User: The target is Mpv17-like protein 2 from Pteriomorphia.

Target sequence: MSAVLKQLFSKYLIITNTVTSGTLLGLGDVITQGLEAEYASRAGNVAHQFDIHRTGRMILMGLMIGPFGHFWYTKLADKLVLGTGPKVVLKKIGVDQIIFTPFITCLFFGGMGLLEGKDFNGALNEIRTNFLTVYSVDCCVWPPAQYINFHFIPARFRSIYVSSITLCWNTFLSYMKHRGMTAE

Starting binder: SKEKEEKIKIAIKILKILYKILIEINKEAEKKFKDGPDYYYEYMYGQLQAVVLGLAVATVMYVAN

In silico complex, binder last:
Amino acid sequence: MSAVLKQLFSKYLIITNTVTSGTLLGLGDVITQGLEAEYASRAGNVAHQFDIHRTGRMILMGLMIGPFGHFWYTKLADKLVLGTGPKVVLKKIGVDQIIFTPFITCLFFGGMGLLEGKDFNGALNEIRTNFLTVYSVDCCVWPPAQYINFHFIPARFRSIYVSSITLCWNTFLSYMKHRGMTAE
Amino acid sequence: SKEKEEKIKIAIKILKILYKILIEINKEAEKKFKDGPDYYYEYMYGQLQAVVLGLAVATVMYVAN
Repeated sequence: MSAVLKQLFSKYLIITNTVTSGTLLGLGDVITQGLEAEYASRAGNVAHQFDIHRTGRMILMGLMIGPFGHFWYTKLADKLVLGTGPKVVLKKIGVDQIIFTPFITCLFFGGMGLLEGKDFNGALNEIRTNFLTVYSVDCCVWPPAQYINFHFIPARFRSIYVSSITLCWNTFLSYMKHRGMTAE
Repeated sequence: SKEKEEKIKIAIKILKILYKILIEINKEAEKKFKDGPDYYYEYMYGQLQAVVLGLAVATVMYVAN
């Protein structure tokens, strides 16, 4: 493959990361709706019909989040935490929890509120309702999981390890966003 | 029923394709991790592979209905 083709593929990584993020949030919601239907059936309730508009909003949020993730992971984290090696990677994960995770959590819940047709105060209420719980769970899940990943997971399994956690996380995120809507 | 058998046949084809894609992505990811952990490639391949896993899960859930 020519050097020009390699540069073009690296230039288009933002598109790849954005599409992947949108698809992943959409799939997280598809799985969540499937689990909600199963839970309702086991409780003896009528299962709610699949809500395609809900999944569409999740896809749109993933497409909005994708560019921020791309920029953070390719540029900003390296600018804030200098150096190379496993200790530097762990420091970048710490910086993720302090800077990137709070930002993305607010963007997700605020953005979902706006996509549902809420005004600015409604979007802020979505953030207030969900931020502390989701941020706390994120801090309990990702730093321990990445510590295990970097110290114990062989290179051949790292992609599958991280991806399994990532899929579960996006399913959880959809659940958390939509649990208040069914409870009310 | 005949309709259920058709769903299962389609699902098996989809899962076979997804398995091949998963193996290919995993091989490429392993190349990037040979020299130790990499902050960006953990993110990139983690998300990419999560989409493949999510599609597989969705396919199984489709057949279960």

Reply: The structures and binding effects discussed here come from a structure prediction model, so they are presumably reasonable guesses, but none is a measurement.

User: The first candidate is D38A, in the binder's loop. What happens?

Reply: D38 has no steady contact with the target, yet predicted binding is weaker with alanine. A38 makes no steady contact either. Nearby, binder P37 loses target R158 and binder Y43 gains target N17. The contacts don't clearly explain the result, though aspartate may help shape the loop. The starting design remains the reference.

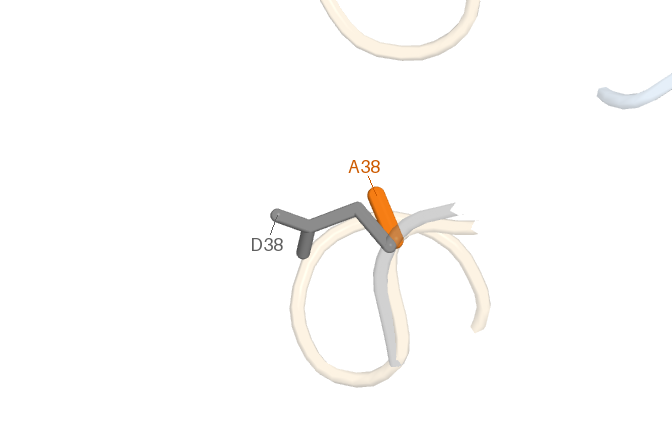
D38A, with no target residue close enough to draw; close-ups show the old side chain in gray, the new in orange and target residues in blue. Here and below, any dashes link polar atoms that lie close in one sampled model; the text goes by what most predictions agree on, which may be fewer bonds.

User: What about A50I, in the binder's second helix?

Reply: A50 sits against target L24, S163, T166 and L167. Isoleucine makes predicted binding much weaker, and the model cannot place the binder with confidence. Alanine's methyl group probably fills a tight space that cannot take a larger, branched side chain.

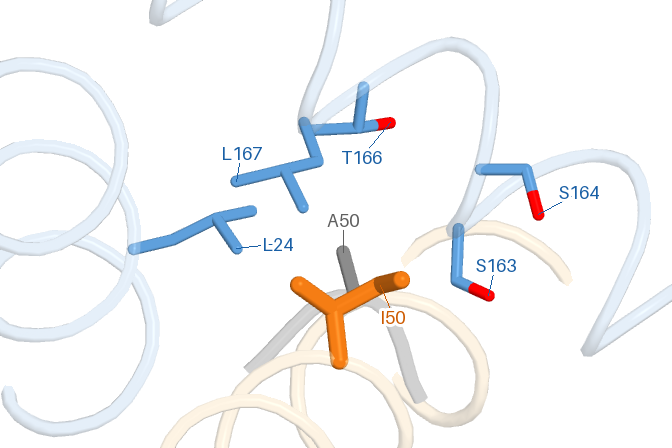
A50I with target L24, S163, S164, T166 and L167.

User: Earlier in that helix, E42 hydrogen-bonds to target N149 and rests on F150. How does E42N fare?

Reply: Predicted binding is stronger, and this candidate becomes the reference. N42 keeps those contacts and adds a hydrogen bond to target Q146, although binder P37 loses target R158. A short, neutral amide can both donate and accept hydrogen bonds, which likely suits the target's amides better than a carboxylate does.

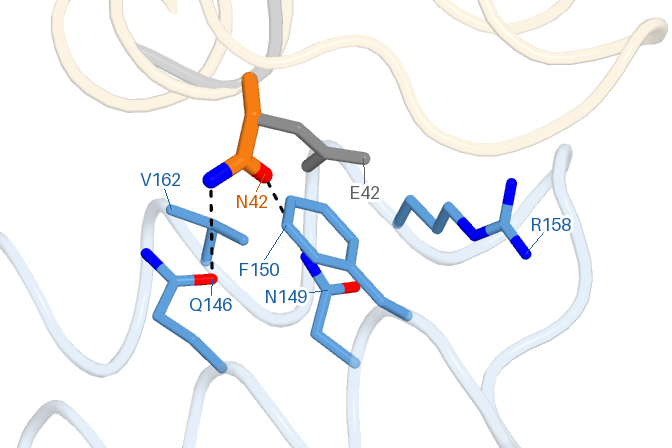
E42N with target Q146, N149, F150, R158 and V162.

User: And E28D, in the first helix?

Reply: E28 makes no steady target contact, and the edit leaves predicted binding about the same. D28 also stays clear of the target, so shortening the side chain while keeping its charge seems to matter little. The reference keeps E28.

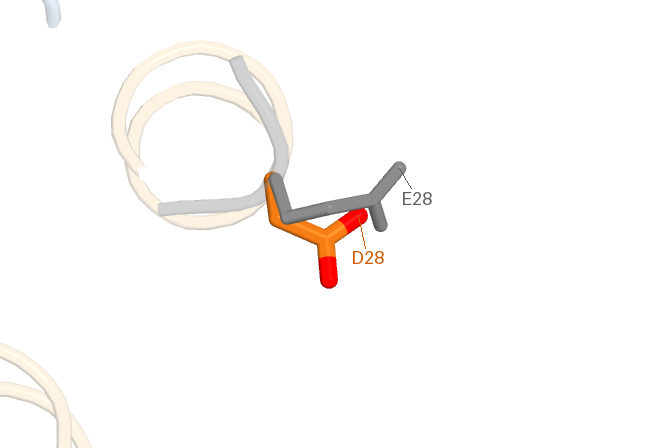
E28D, with no target residue near enough to be drawn.

User: Binder Q49, in the second helix, lies against target I160 and S163. What does Q49R do?

Reply: The model predicts much weaker binding and finds no reliable arrangement for the complex, so there are no new contacts to trust. Arginine may be too long beside the closely fitted binder A50, and its charge may be unwelcome near target R156 and R158.

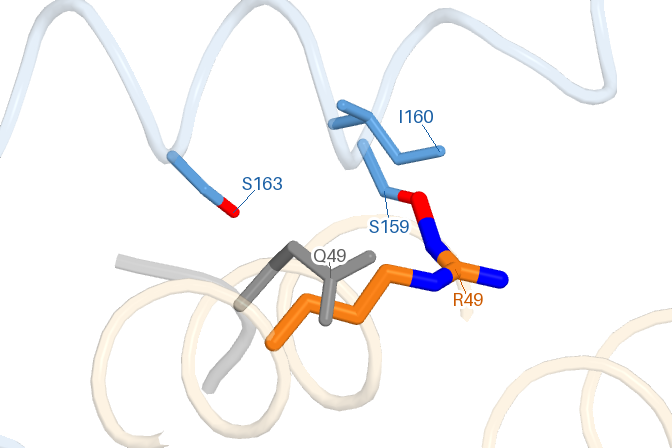
Q49R with target S159, I160 and S163.

User: How about Y43L, in the same helix?

Reply: Y43 covers target G69 and Y73. With leucine, predicted binding is essentially unchanged. L43 keeps only Y73. Binder Y39 loses target Y73 and its hydrogen bond to W72 but gains Q146 and F150, while smaller shifts occur along the first helix. A nonpolar side chain against target Y73 may be enough here, even without a ring. The reference keeps Y43.

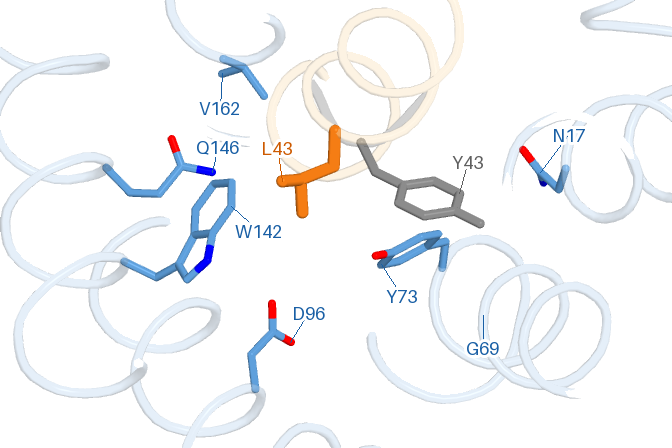
Y43L with target residues including N17, G69 and Y73.

User: Next come M44F and M61Q together, both in the second helix.

Reply: M44 only grazes target L13 and N17, while M61 lies on target I31, G34 and L35. The pair gives stronger predicted binding, so the reference now carries both, along with E42N. F44 settles against target F9, T16 and N17. Q61 keeps I31 and hydrogen-bonds to its backbone. The backbone of binder G36 also bonds to target R158, and binder Y43 reaches target N17. The ring may fill space that methionine leaves open, and the amide may anchor the helix end, but neither edit can be credited alone.

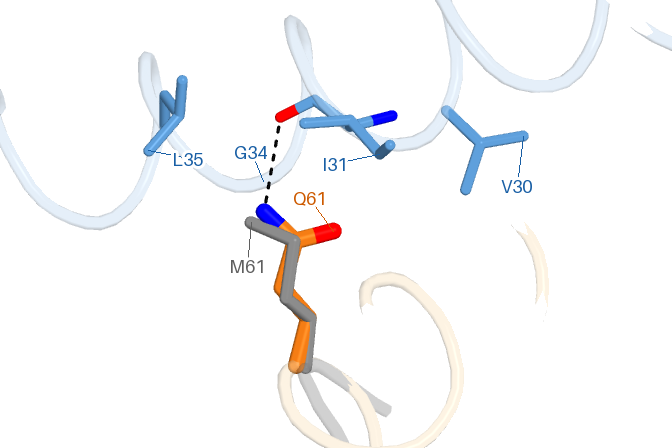
M61Q with target V30, I31, G34 and L35.

User: What about Y19F in the first helix, with P37D in the loop?

Reply: Y19 has no steady target contact, whereas P37 now nestles against target P86, V89 and F150. Predicted binding becomes much weaker. F19 stays off the target, and D37 merely brushes target K92. Binder G36 and Y39 lose their hydrogen bonds to target R158 and W72. Putting a charge in place of a rigid ring on a nonpolar patch is the likelier cause, though Y19F could contribute.

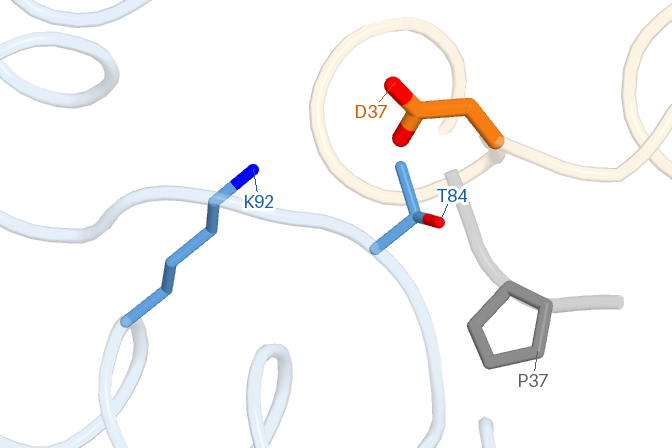
P37D with target T84 and K92, the old binder laid onto the new pose.

User: A58, in the second helix, only skims target L27 and V30. What comes of A58V?

Reply: There is little change in predicted binding. V58 makes fuller contact with target V30 and reaches I31, while binder G36 loses its bond to target R158. There appears to be room for valine, but filling it brings no net gain, and A58 stays.

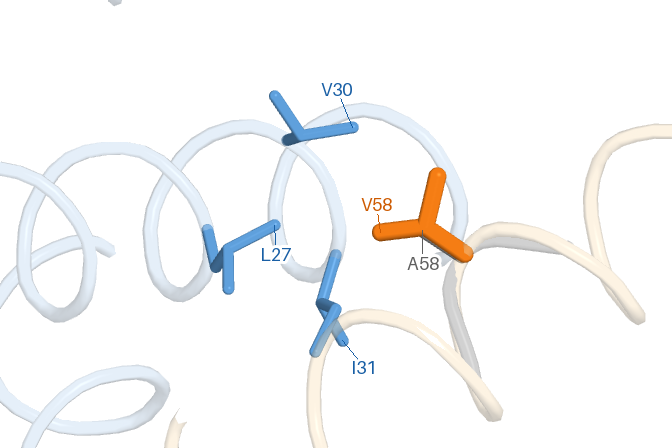
A58V with target L27, V30 and I31.

User: What does E28D do on the current reference?

Reply: Here E28 just brushes target S2. Predicted binding again holds about level. D28 has no steady target contact, which suggests that the glancing touch is worth little. The edit is not carried forward.

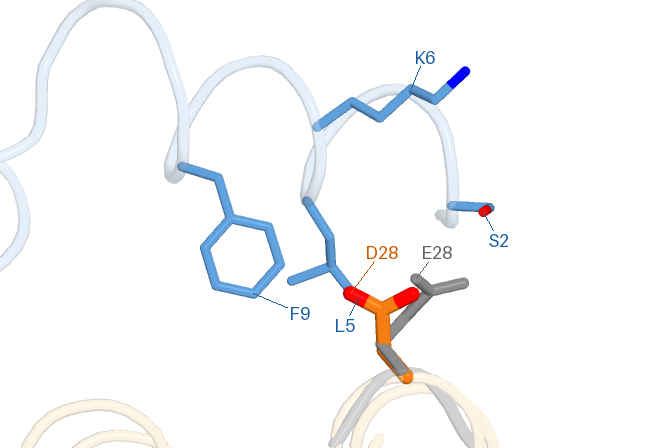
E28D with target S2, L5, K6 and F9.

User: And K34P, at the end of the first helix, with P37G?

Reply: K34 grazes target A155, and P37 rests on target P86, V89 and F150. Together the edits leave predicted binding far weaker. P34 has no steady contact, and G37 only skims target F150 and R158. Binder E30 and F33 both lose target A155, and binder K31 comes close to the like-charged target K6. Proline may distort the helix end while glycine loosens the loop and gives up packing, but their shares cannot be separated.

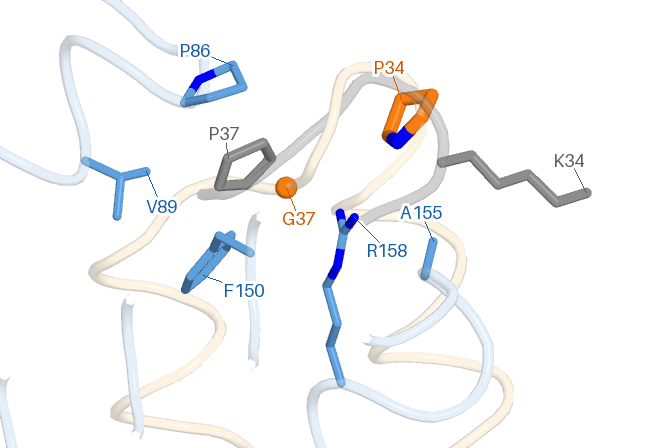
K34P and P37G with target P86, V89, F150, A155 and R158.

User: Y40, early in the second helix, hydrogen-bonds to target N17 and leans on Y73 and T74. How does Y40A do?

Reply: Binding is predicted to be weaker. A40 touches only target Y73, and neighboring binder Y39 loses target A77 and its bond to W72. Tyrosine probably suits this spot because it offers both a broad ring and a hydroxyl that reaches N17.

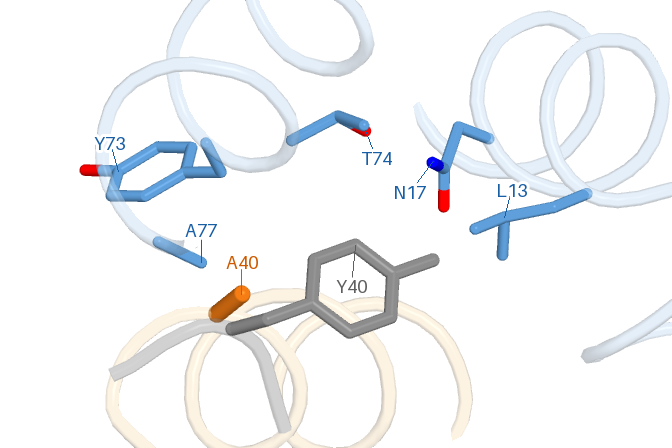
Y40A with target L13, N17, Y73, T74 and A77.

User: What about I25L, in the first helix?

Reply: I25 lacks a steady target contact, and the swap makes no real difference to predicted binding. L25 lightly touches target F9, while binder Q49 shifts from target S163 to hydrogen-bond with S159. Either nonpolar side chain seems acceptable at this edge, and the reference keeps I25.

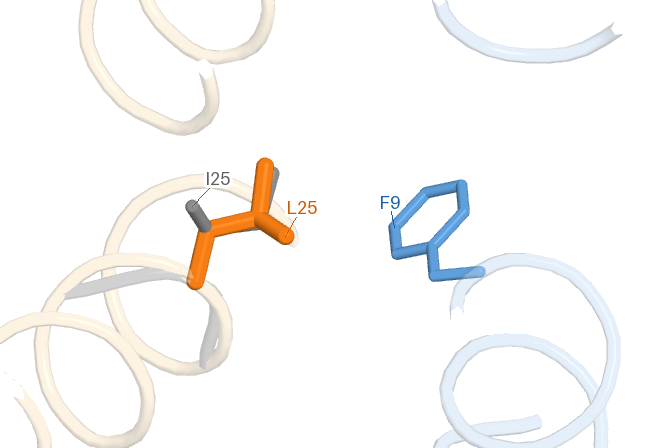
I25L with target F9.

User: Now Q47S with Q61S, both in the second helix?

Reply: Q47 lies against target L24, and Q61 touches target I31 and bonds to its backbone. Much weaker binding is predicted for this candidate. S47 hardly reaches target T20, and S61 has no steady contact. Binder Y43 also loses target G69, and binder A50 loses target L167. Serine is probably too short to replace glutamine's contacts, although either edit could account for most of the loss.

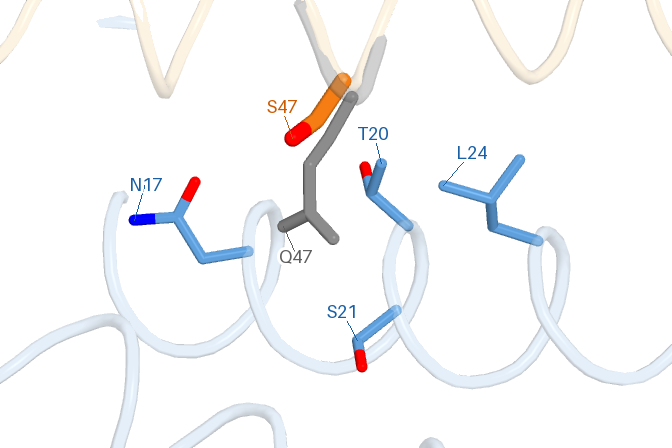
Q47S with target N17, T20, S21 and L24.

User: How do F33W, in the first helix, and Q49S fare together?

Reply: F33 rests on target A155, R158 and S159, with a backbone hydrogen bond to R158, and Q49 touches target S163. Predicted binding is far weaker. W33 keeps A155 and R158 but loses S159 and the hydrogen bond. S49 and the backbone of binder Y45 bond to target S159, while binder G36, Y43 and A50 lose target R158, N17 and L167, respectively. The larger ring or the shorter side chain may unseat the binder, and this candidate cannot say which.

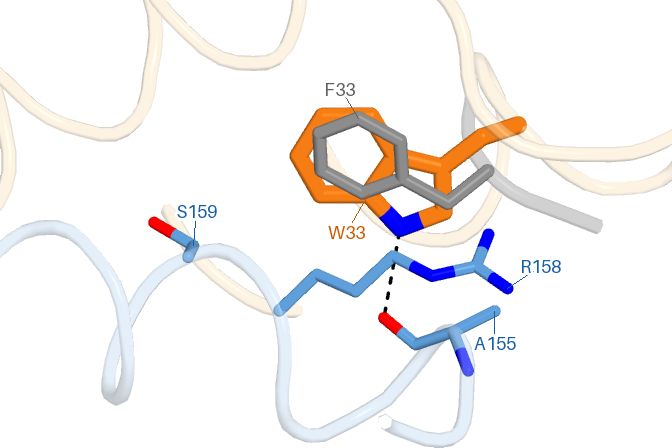
F33W with target A155, R158 and S159.

User: Which design is best overall?

Reply: It is the reference carrying E42N, M44F and M61Q. Its predicted binding is much stronger than the starting design's, and the model is confident in its interface.

Final binder: SKEKEEKIKIAIKILKILYKILIEINKEAEKKFKDGPDYYYNYFYGQLQAVVLGLAVATVQYVAN

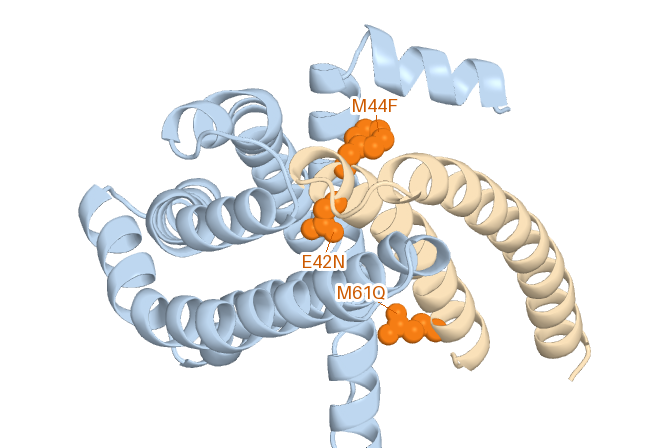
The whole final complex, with the target pale blue, the binder pale orange and side chains that differ from the start as orange spheres.

User: So what does this target want from a binder?

Reply: The predictions favor a second helix that combines aromatic rings, neutral amides and close nonpolar packing. Binder Y39 hydrogen-bonds to target W72 and D96, though no edit tests it directly. Y40 supplies a ring and a hydroxyl for target Y73, T74 and N17, while position 43 accepts tyrosine or leucine. Asparagine at 42 suits target Q146 and N149. F44 against target F9 and Q61 against target I31 are favored as a pair. Farther along from the rings, binder A50 fits a tight space, and the unedited V51, L53, L55 and V57 cover a largely nonpolar surface that includes target L24, L27 and I31.

Around the loop, the predictions favor keeping binder F33, P37 and D38, and in the second helix Q47 and Q49, although the evidence for F33, P37 and Q47 comes only from paired edits. They disfavor isoleucine at 50, arginine at 49, alanine at 38 or 40, and the combinations that remove P37 or shorten the interface glutamines to serine. Conservative edits at binder positions 25, 28 and 58 leave predicted binding about the same, so an added contact is not necessarily a gain.